Nanobody changes at the surface of a receiver domain

An aspartate near the target's C-terminus stands out in the starting complex, where three binder side chains converge on it. The target is the cyclic-phosphate processing Receiver domain-containing protein from Acidobacteriota, or possibly one domain of it, and the binder is a 113-residue nanobody.

Target sequence: MTERILIVEDDEGRCNWFRAQLLNYELDITCDVTEAICWLKERDYRVIFLDHDLVTEQYEATDFDDERTGYAVAQWLAAHPEYQREAEIVIHSLNYPGAERMLRVLQESGRQARHIPFTTLMMDPPL

Starting nanobody: DVQLQASGGGSVQAGGSLRLSCVASQNISNFSRIGWYRQVPGSQRERVALILVVLISYAGSVEGRFTISRDNAKNSIYLQMNNLKPEDSAVYYCRAGYNGSYWGQGTQVTVSS

Backbone model:
């Protein structure tokens, strides 16, 4: 039985990296918070990768709400402990303040979550 | 600092099996990167097997023959090596940590044709 991975990410380069590394897994990839939550209600995931910043325009504007970031997905998971009970949650964001908020809300809810920035995730340190 | 003690190497005929073990001096449940590497003299150390969080990958030359695993209760990391070939002869190193910062001292594997 093929295990399933959720990837909440808006950067195409990173999405392509995930596809190349995870060939033996079934990948669900989205940058849409509503679609991610829909899938979380319908499917079981082995690992859930969450980025914080999900739209390009948010890098150019400061008027950004939590409802359109990965924080919304983290909040939903924290509020609905009956879903995804066995999933590992990896916050891969380079937005350290955002990642810390996501990590805190997930850990306070009793979930197993960790922050592995994408640059760390993709690299194997030189020998 | 975490100490990693690798063992289980030895000499074996081609087609044989060996199981490498690596015992950590502390709890490993929070380690996100766990791997086995190997090196022959004069060559670069190459990655053989990796567990990244829970995602497992292997070098193409060992896929289907080698299995990496961990036992958090025993603070131990394993490499089961089956159907060994002479080209698998090398010093094998375990690597582990939150970001893979620590290395074991290595254990020699020698496969005779």
């Amino acid at each position: 039985m093929t295990e399933r991975i959720l990837i909440v990410e808006d950067d195409e380069g990173r999405c392509n990296w995930f596809r190349a590394q995870l060939l033996n897994y079934e990948l669900d990839i989205t940058c849409d918070v509503t679609e991610a939550i829909c899938w979380l209600k319908e499917r079981d995931y082995r690992v859930i990768f969450l980025d914080h910043d999900l739209v390009t325009e948010q890098y150019e504007a400061t008027d950004f709400d939590d409802e359109r970031t990965g924080y919304a997905v983290a909040q939903w998971l924290a509020a609905h402990p009956e879903y995804q009970r066995e999933a590992e949650i990896v916050i891969h964001s380079l937005n350290y303040p955002g990642a810390e908020r996501m990590l805190r809300v997930l850990q306070e809810s009793g979930r197993q979550a960790r922050h592995i920035p994408f640059t760390t995730l993709m690299m194997d340190p030189p020998l | 600092d975490v100490q990693l003690q690798a063992s289980g190497g030895g000499s074996v005929q081609a087609g044989g099996s060996l199981r490498l073990s690596c015992v950590a001096s502390q709890n490993i449940s929070n380690f996100s990167r766990i791997g086995w590497y190997r090196q022959v003299p004069g060559s670069q150390r190459e990655r053989v097997a990796l567990i990244l969080v829970v995602l497992i990958s292997y070098a193409g030359s060992v896929e289907g023959r080698f299995t990496i695993s961990r036992d958090n209760a025993k603070n131990s990391i394993y490499l089961q090596m089956n159907n060994l070939k002479p080209e698998d002869s090398a010093v094998y190193y375990c690597r582990a940590g939150y970001n893979g910062s620590y290395w074991g001292q290595g254990t020699q594997v020698t496969v005779s044709s």

All structures and binding effects here are computed, and none has been tested by experiment. Residues are numbered sequentially along each chain, not by an antibody scheme.

That aspartate, Asp124, forms salt bridges with binder Arg47 and Arg95 and a hydrogen bond with binder Tyr37. Elsewhere, the nonpolar CDR2 stretch from Leu52 to Leu55 lies against the target's strands and neighboring residues. This design is the first lead.

Mutant 1. Should L55K, in CDR2, bind the target worse than the starting design? Result: Yes, it is predicted to bind worse. Leu55 sits among target Leu22, Tyr25, Val47 and Phe49, whereas the lysine mutant has no reliably modeled position on the target. The likely cause is the cost of burying a charge in this hydrophobic patch. Leucine stays.

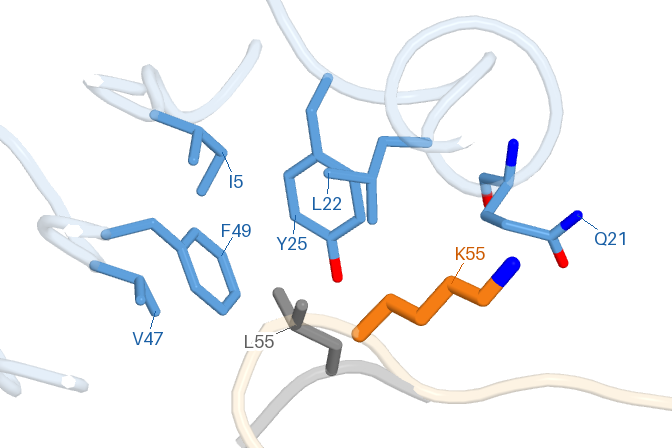
L55K laid onto the earlier pose, with the old side chain gray, the new one orange, and target residues including Leu22, Tyr25, Val47 and Phe49 blue. Throughout, dashed lines are the polar contacts of just the one model drawn; the text goes by what most predictions agree on, which may be fewer bonds.

Mutant 2. Does R33Q, in CDR1, hurt binding? Result: No, it is predicted to help. Arg33 hydrogen-bonds to the backbone of target Thr120 and Met123, while Gln33 bonds to the backbone of Leu121 and rests against Met123. New contacts form with target Trp17, Gln21 and Tyr25, as binder Ser32, Leu52 and Val53 give up contacts with target Arg114, Leu121 and Glu88, respectively. The shorter, neutral amide may let the whole nanobody settle more favorably. This mutant becomes the current lead.

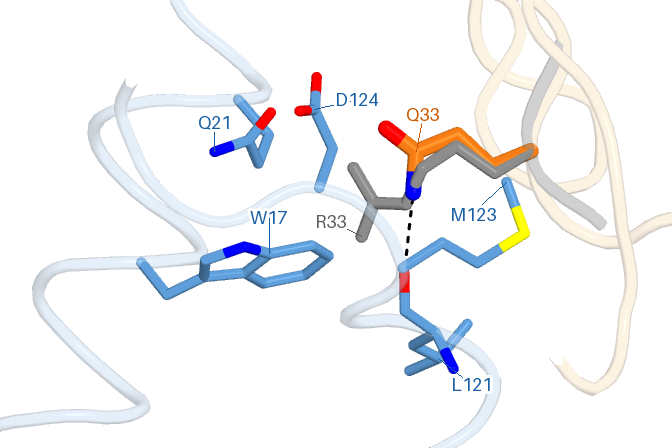
R33Q, with the old binder laid onto the new pose, beside target Trp17, Gln21, Leu121 and Met123.

Mutant 3. Does R95D, in CDR3, weaken or strengthen the association? Result: It weakens the modeled association. Arg95 makes a salt bridge with target Asp124 and a hydrogen bond to the backbone of Met123. With aspartate, no dependable complex emerges, plausibly because the change turns attraction to Asp124 into repulsion. Arginine stays.

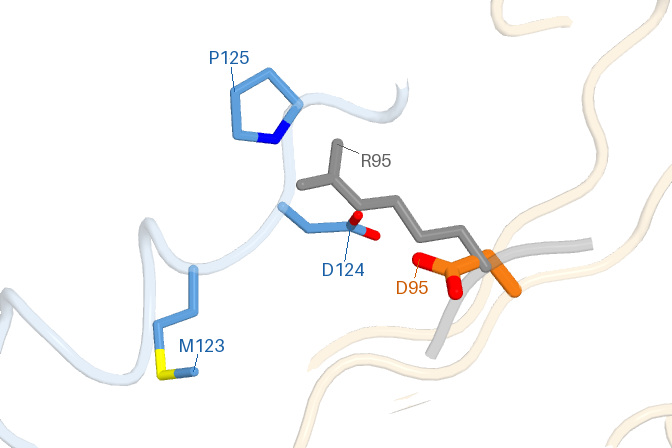
R95D with target Met123, Asp124 and Pro125.

Mutant 4. Does V53F, in CDR2, improve binding, or is it a liability? Result: It is predicted to be a serious liability. Val53 lies against Val90 on a target strand, and the phenylalanine mutant cannot be placed with any certainty. Both side chains are hydrophobic, so the ring's bulk is the probable difficulty. The lead keeps valine.

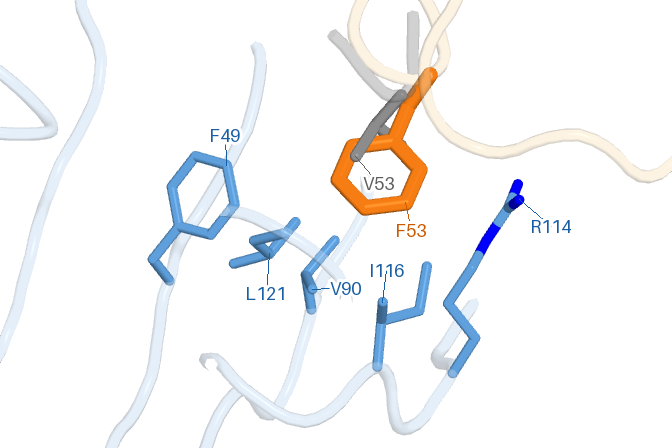
V53F with target Phe49, Val90, Arg114 and Ile116.

Mutant 5. How does L55V fare against the target compared with the current lead? Result: It fares far worse in the prediction and is dropped. Leu55 now touches target Ile5 as well as Leu22, Tyr25, Val47 and Phe49, while valine leaves the binding arrangement uncertain. Being nonpolar is apparently not enough: the shorter, beta-branched side chain may fail to reach into this pocket.

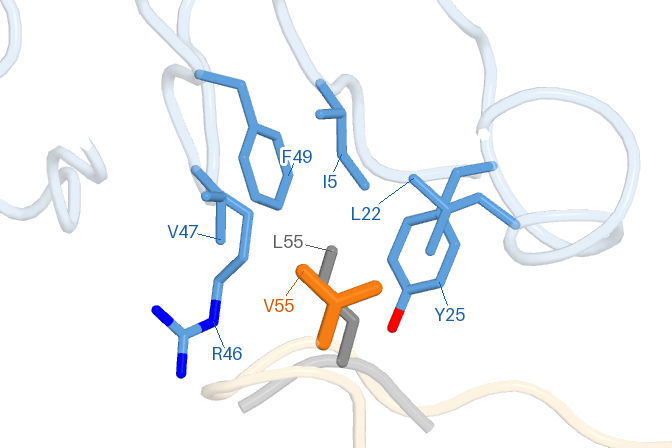
L55V among target Ile5, Leu22, Tyr25, Val47 and Phe49.

Mutant 6. How does Q33W rate as a change to binding? Result: Neutral, most likely, according to the models. Tryptophan keeps the contact with target Met123 and hydrogen-bonds to the backbone of Thr120 in place of Leu121. Binder Leu50 picks up target Met123, and binder Arg45 leaves target Leu127. Gains and losses seem to cancel, and the lead keeps Gln33.

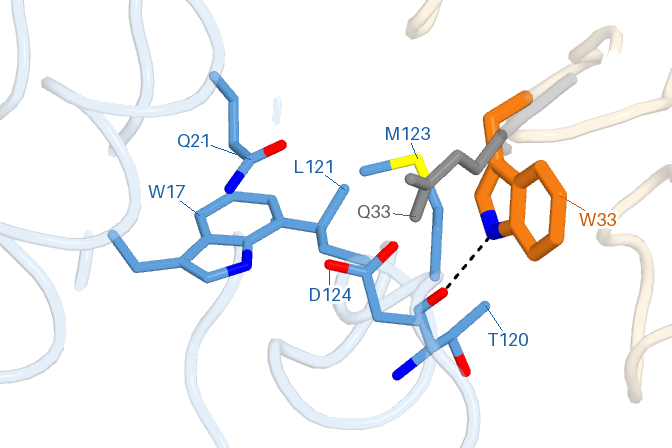
Q33W with target Thr120, Leu121 and Met123.

Mutant 7. Should G100K, in CDR3, bind worse than the current lead? Result: No, it is predicted to bind far better. Gly100 only grazes target Met123, and Lys100 only grazes Met123 and Asp124, so direct contacts do not explain the gain. A positive charge near Asp124 or an altered loop shape might contribute. Elsewhere, binder Gln33 adds a hydrogen bond to the backbone of target Met122, and binder Tyr37 and Leu52 meet target Pro126 and Leu121. Some contacts with target Val90, Ile116 and Met123 lapse. Lys100 joins Gln33 in the lead.

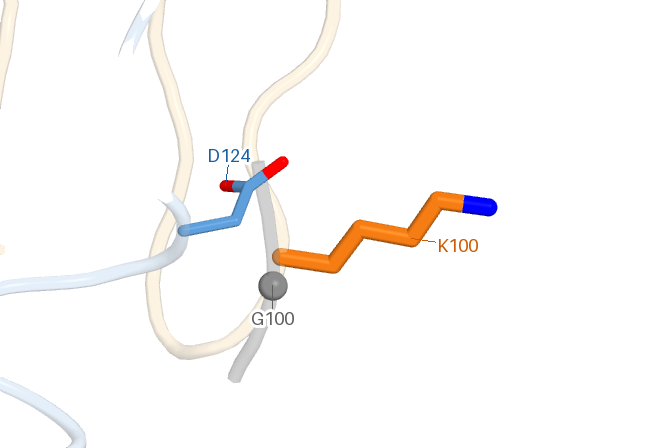
G100K with target Asp124.

Mutant 8. Does Y98D, in CDR3, hurt binding? Result: Yes, predicted binding suffers badly. Tyr98 rests on target Thr120, whereas aspartate scarcely reaches Thr120 or Met123. Among other shifts, binder Ser32 loses its hydrogen bond to the Thr120 backbone and binder Tyr37 parts from target Pro126. A small, charged group presumably cannot replace the ring's broad surface. Tyrosine stays.

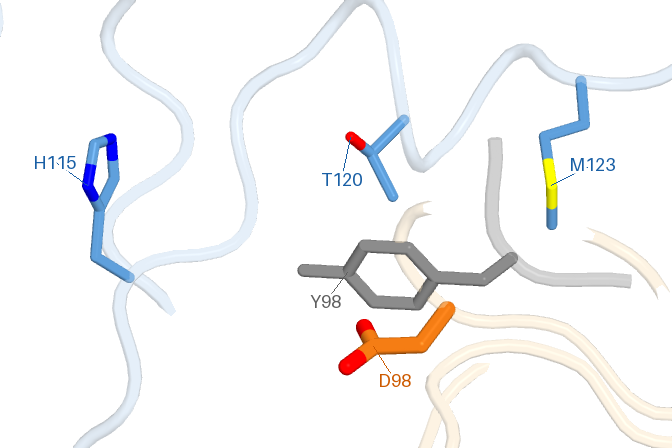
Y98D with target His115, Thr120 and Met123.

Mutant 9. With Lys100 in place, does Q33W weaken or strengthen the association? Result: It greatly weakens the modeled association. Gln33 now hydrogen-bonds to the backbone of both target Leu121 and Met122 and touches Met123. Tryptophan trades all this for contact with Thr120, and the nanobody shifts on the target. A change that is neutral in one background is costly in another, perhaps because glutamine now has more to lose. The lead is unchanged.

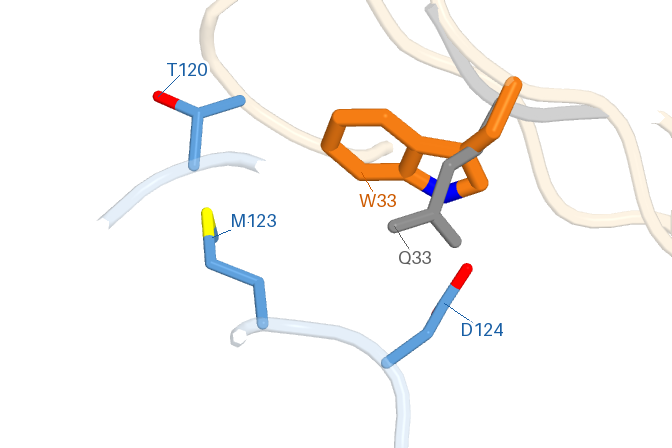
Q33W, with the old binder laid onto the new pose, beside target Thr120, Met123 and Asp124.

Mutant 10. Is L55W an improvement or a liability? Result: It is a major liability in the prediction and is not kept. Leucine's fit among target Ile5, Leu22, Tyr25, Val47 and Phe49 gives way to a complex too uncertain to interpret. The indole is probably too large. Taken with lysine and valine, this suggests a pocket that selects for size and shape as well as hydrophobicity.

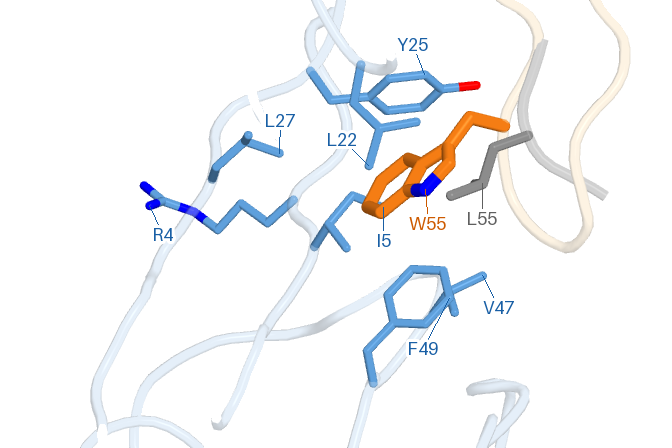
L55W laid onto the earlier pose, among target Ile5, Leu22, Tyr25, Val47 and Phe49.

Mutant 11. How does Y98S compare with the current lead? Result: It is predicted to fare far worse. Serine merely brushes target Thr120, where tyrosine makes solid contact, and binder Asn99 loses its hydrogen bond to that threonine. New contacts from binder Arg95 and Asn99 to target Met123 and Asp124 do not compensate. Since neutral serine and charged aspartate both do poorly, the missing ring is the likelier common cause. Tyr98 remains.

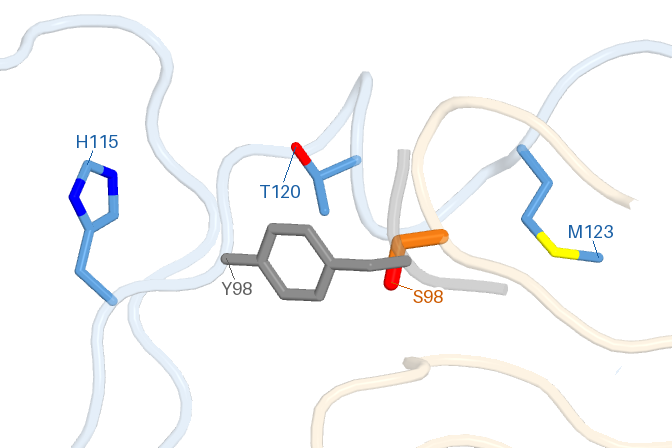
Y98S with target His115, Thr120 and Met123.

Mutant 12. How does N99G, in CDR3, rate as a change to binding? Result: Beneficial, most likely, as modeled. The hydrogen bond from Asn99 to target Thr120 is replaced by one directly between the two backbones. The backbone of binder Asn30 also bonds to target Arg114, and binder Ser32 and Tyr98 gain packing against target Thr120 and Ile116, respectively. Glycine's small size and flexibility may let the loop lie closer. The lead takes on Gly99.

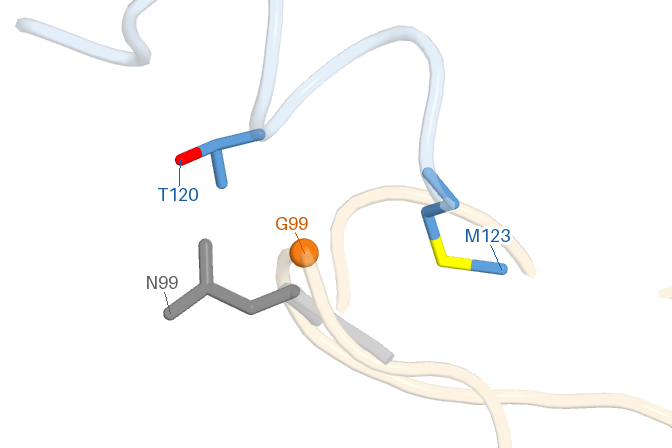
N99G with target Thr120 and Met123.

Mutant 13. Should V53D bind worse than the current lead? Result: Yes, it is expected to bind far worse. Val53 now leans on target Ile116, and the aspartate mutant finds no trustworthy position. A carboxylate probably pays heavily for shedding water against this nonpolar surface, and nearby target Glu88 may repel it. Valine is retained.

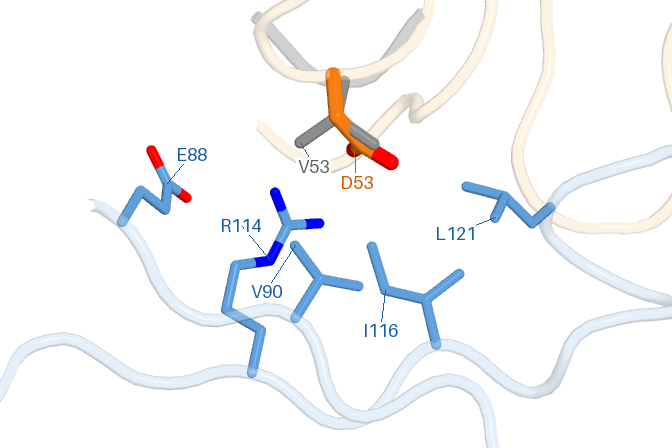
V53D laid onto the earlier pose, near target Glu88, Val90, Arg114 and Ile116.

Mutant 14. Does G99L hurt binding? Result: Yes, computed binding suffers greatly. Leucine lacks glycine's backbone hydrogen bond with target Thr120 and makes only glancing contact with Thr120 and Met123. The links from binder Asn30 to target Arg114 and from binder Tyr98 to target Ile116 also disappear, as though the side chain holds the loops away. Glycine stays.

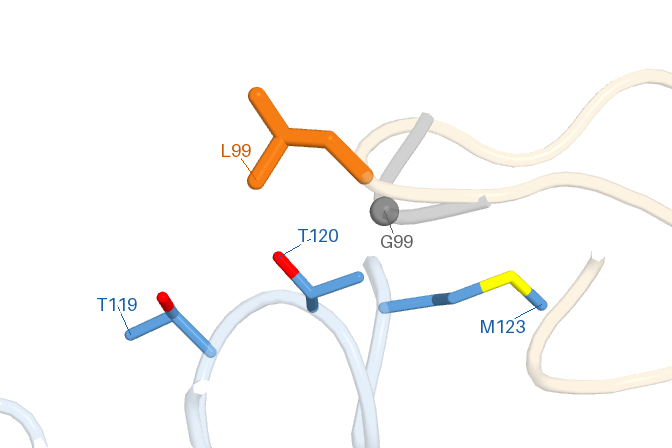
G99L with target Thr119, Thr120 and Met123.

Mutant 15. Does G99H weaken or strengthen the association? Result: It sharply weakens the predicted association and is set aside. Histidine only skims target Thr120, Met123 and Asp124, and the bond between backbones is lost. Binder Ser32 and Tyr98 lose their respective packing with target Thr120 and Ile116. A polar ring seems as ill-suited here as an aliphatic chain.

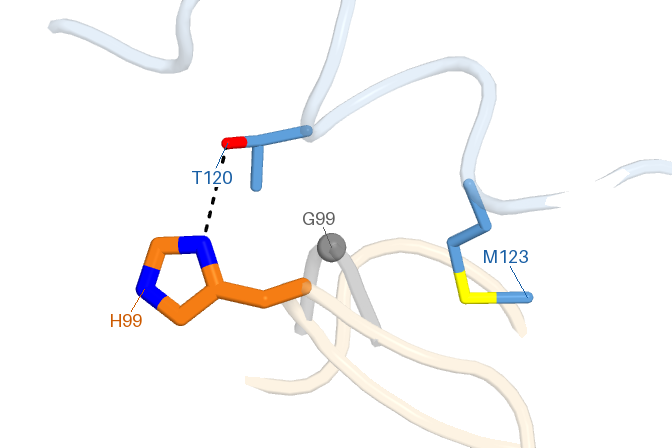
G99H with target Thr120 and Met123.

Mutant 16. Does G99K improve binding, or is it a liability? Result: It is modeled as a large liability. Lysine does lie against target Thr120, but the backbone hydrogen bond goes, as does the contact of binder Tyr98 with target Ile116. Such different side chains all falling short suggests that the loop needs glycine's compactness or backbone freedom. The lead keeps Gly99.

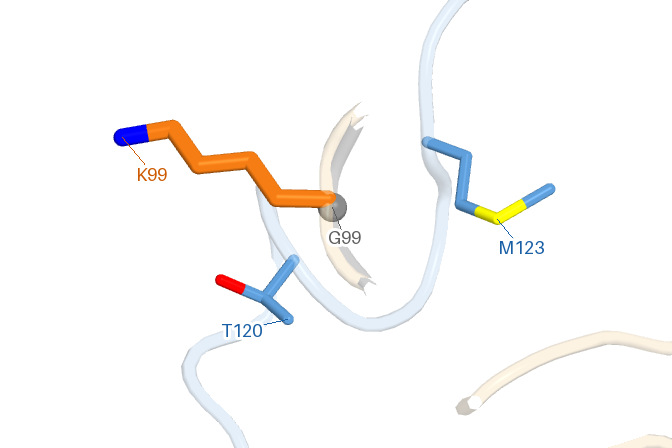
G99K with target Thr120 and Met123.

Mutant 17. How does V54P, in CDR2, fare compared with the current lead? Result: It is predicted to fare worse. Val54 contacts target Arg46, whereas proline contacts Val47 and Glu88. The binder gains contacts at target Ala20 and Gln21, but its Asn30 and Tyr98 let go of target Arg114 and Ile116. Proline's constrained backbone may reshape CDR2, favoring one edge of the site at the other's expense. Valine stays.

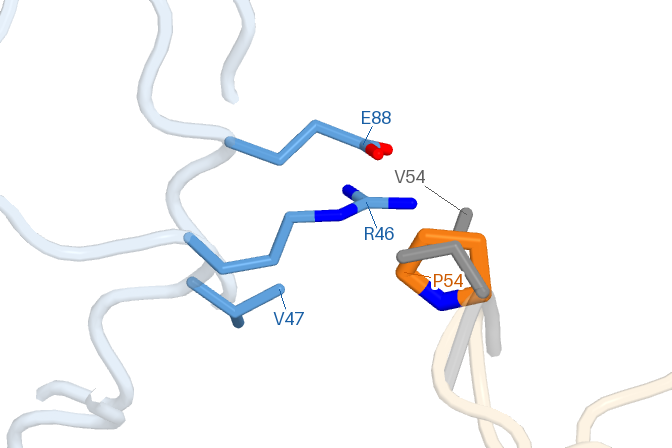
V54P with target Arg46, Val47 and Glu88.

The best design overall is mutant 12, which carries R33Q, N99G and G100K and is predicted to bind far better than the start, with a confidently modeled interface.

Final nanobody: DVQLQASGGGSVQAGGSLRLSCVASQNISNFSQIGWYRQVPGSQRERVALILVVLISYAGSVEGRFTISRDNAKNSIYLQMNNLKPEDSAVYYCRAGYGKSYWGQGTQVTVSS

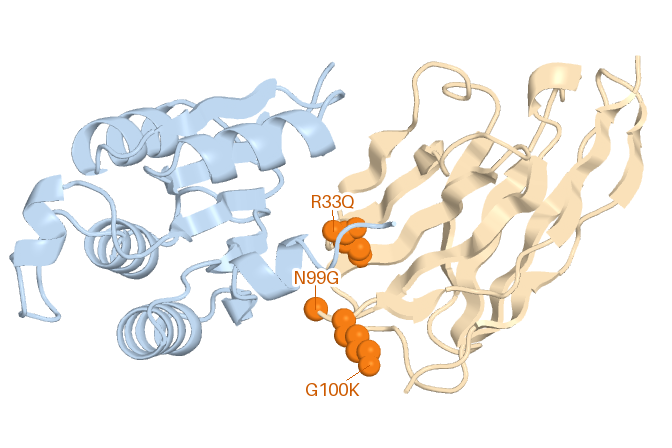
The final complex, with the target pale blue, the binder pale orange and the side chains that differ from the start as orange spheres.

What does this target want from a binder? The predictions favor a closely sized hydrophobic anchor in CDR2. Leu55 fills the pocket of target Ile5, Leu22, Tyr25, Val47 and Phe49, while Val53 and Val54 lie against target Ile116 and Arg46.

They also favor hydrogen bonds to the target's backbone from Thr120 to Asp124. On the binder, that means glutamine at 33, arginine at 95 and glycine at 99, with the ring of Tyr98 covering target Ile116 and Thr120. Lysine at 100 is strongly preferred to glycine, although it makes little direct contact.

The binder changes that the models advise against are charge or extra bulk at 53 and 55, a shorter side chain at 55, proline at 54, an acid at 95, small polar residues at 98, and every side chain tried at 99. Tryptophan at 33 looks harmless before Lys100 arrives and costly afterward, so a tolerated change needs rechecking whenever the lead changes.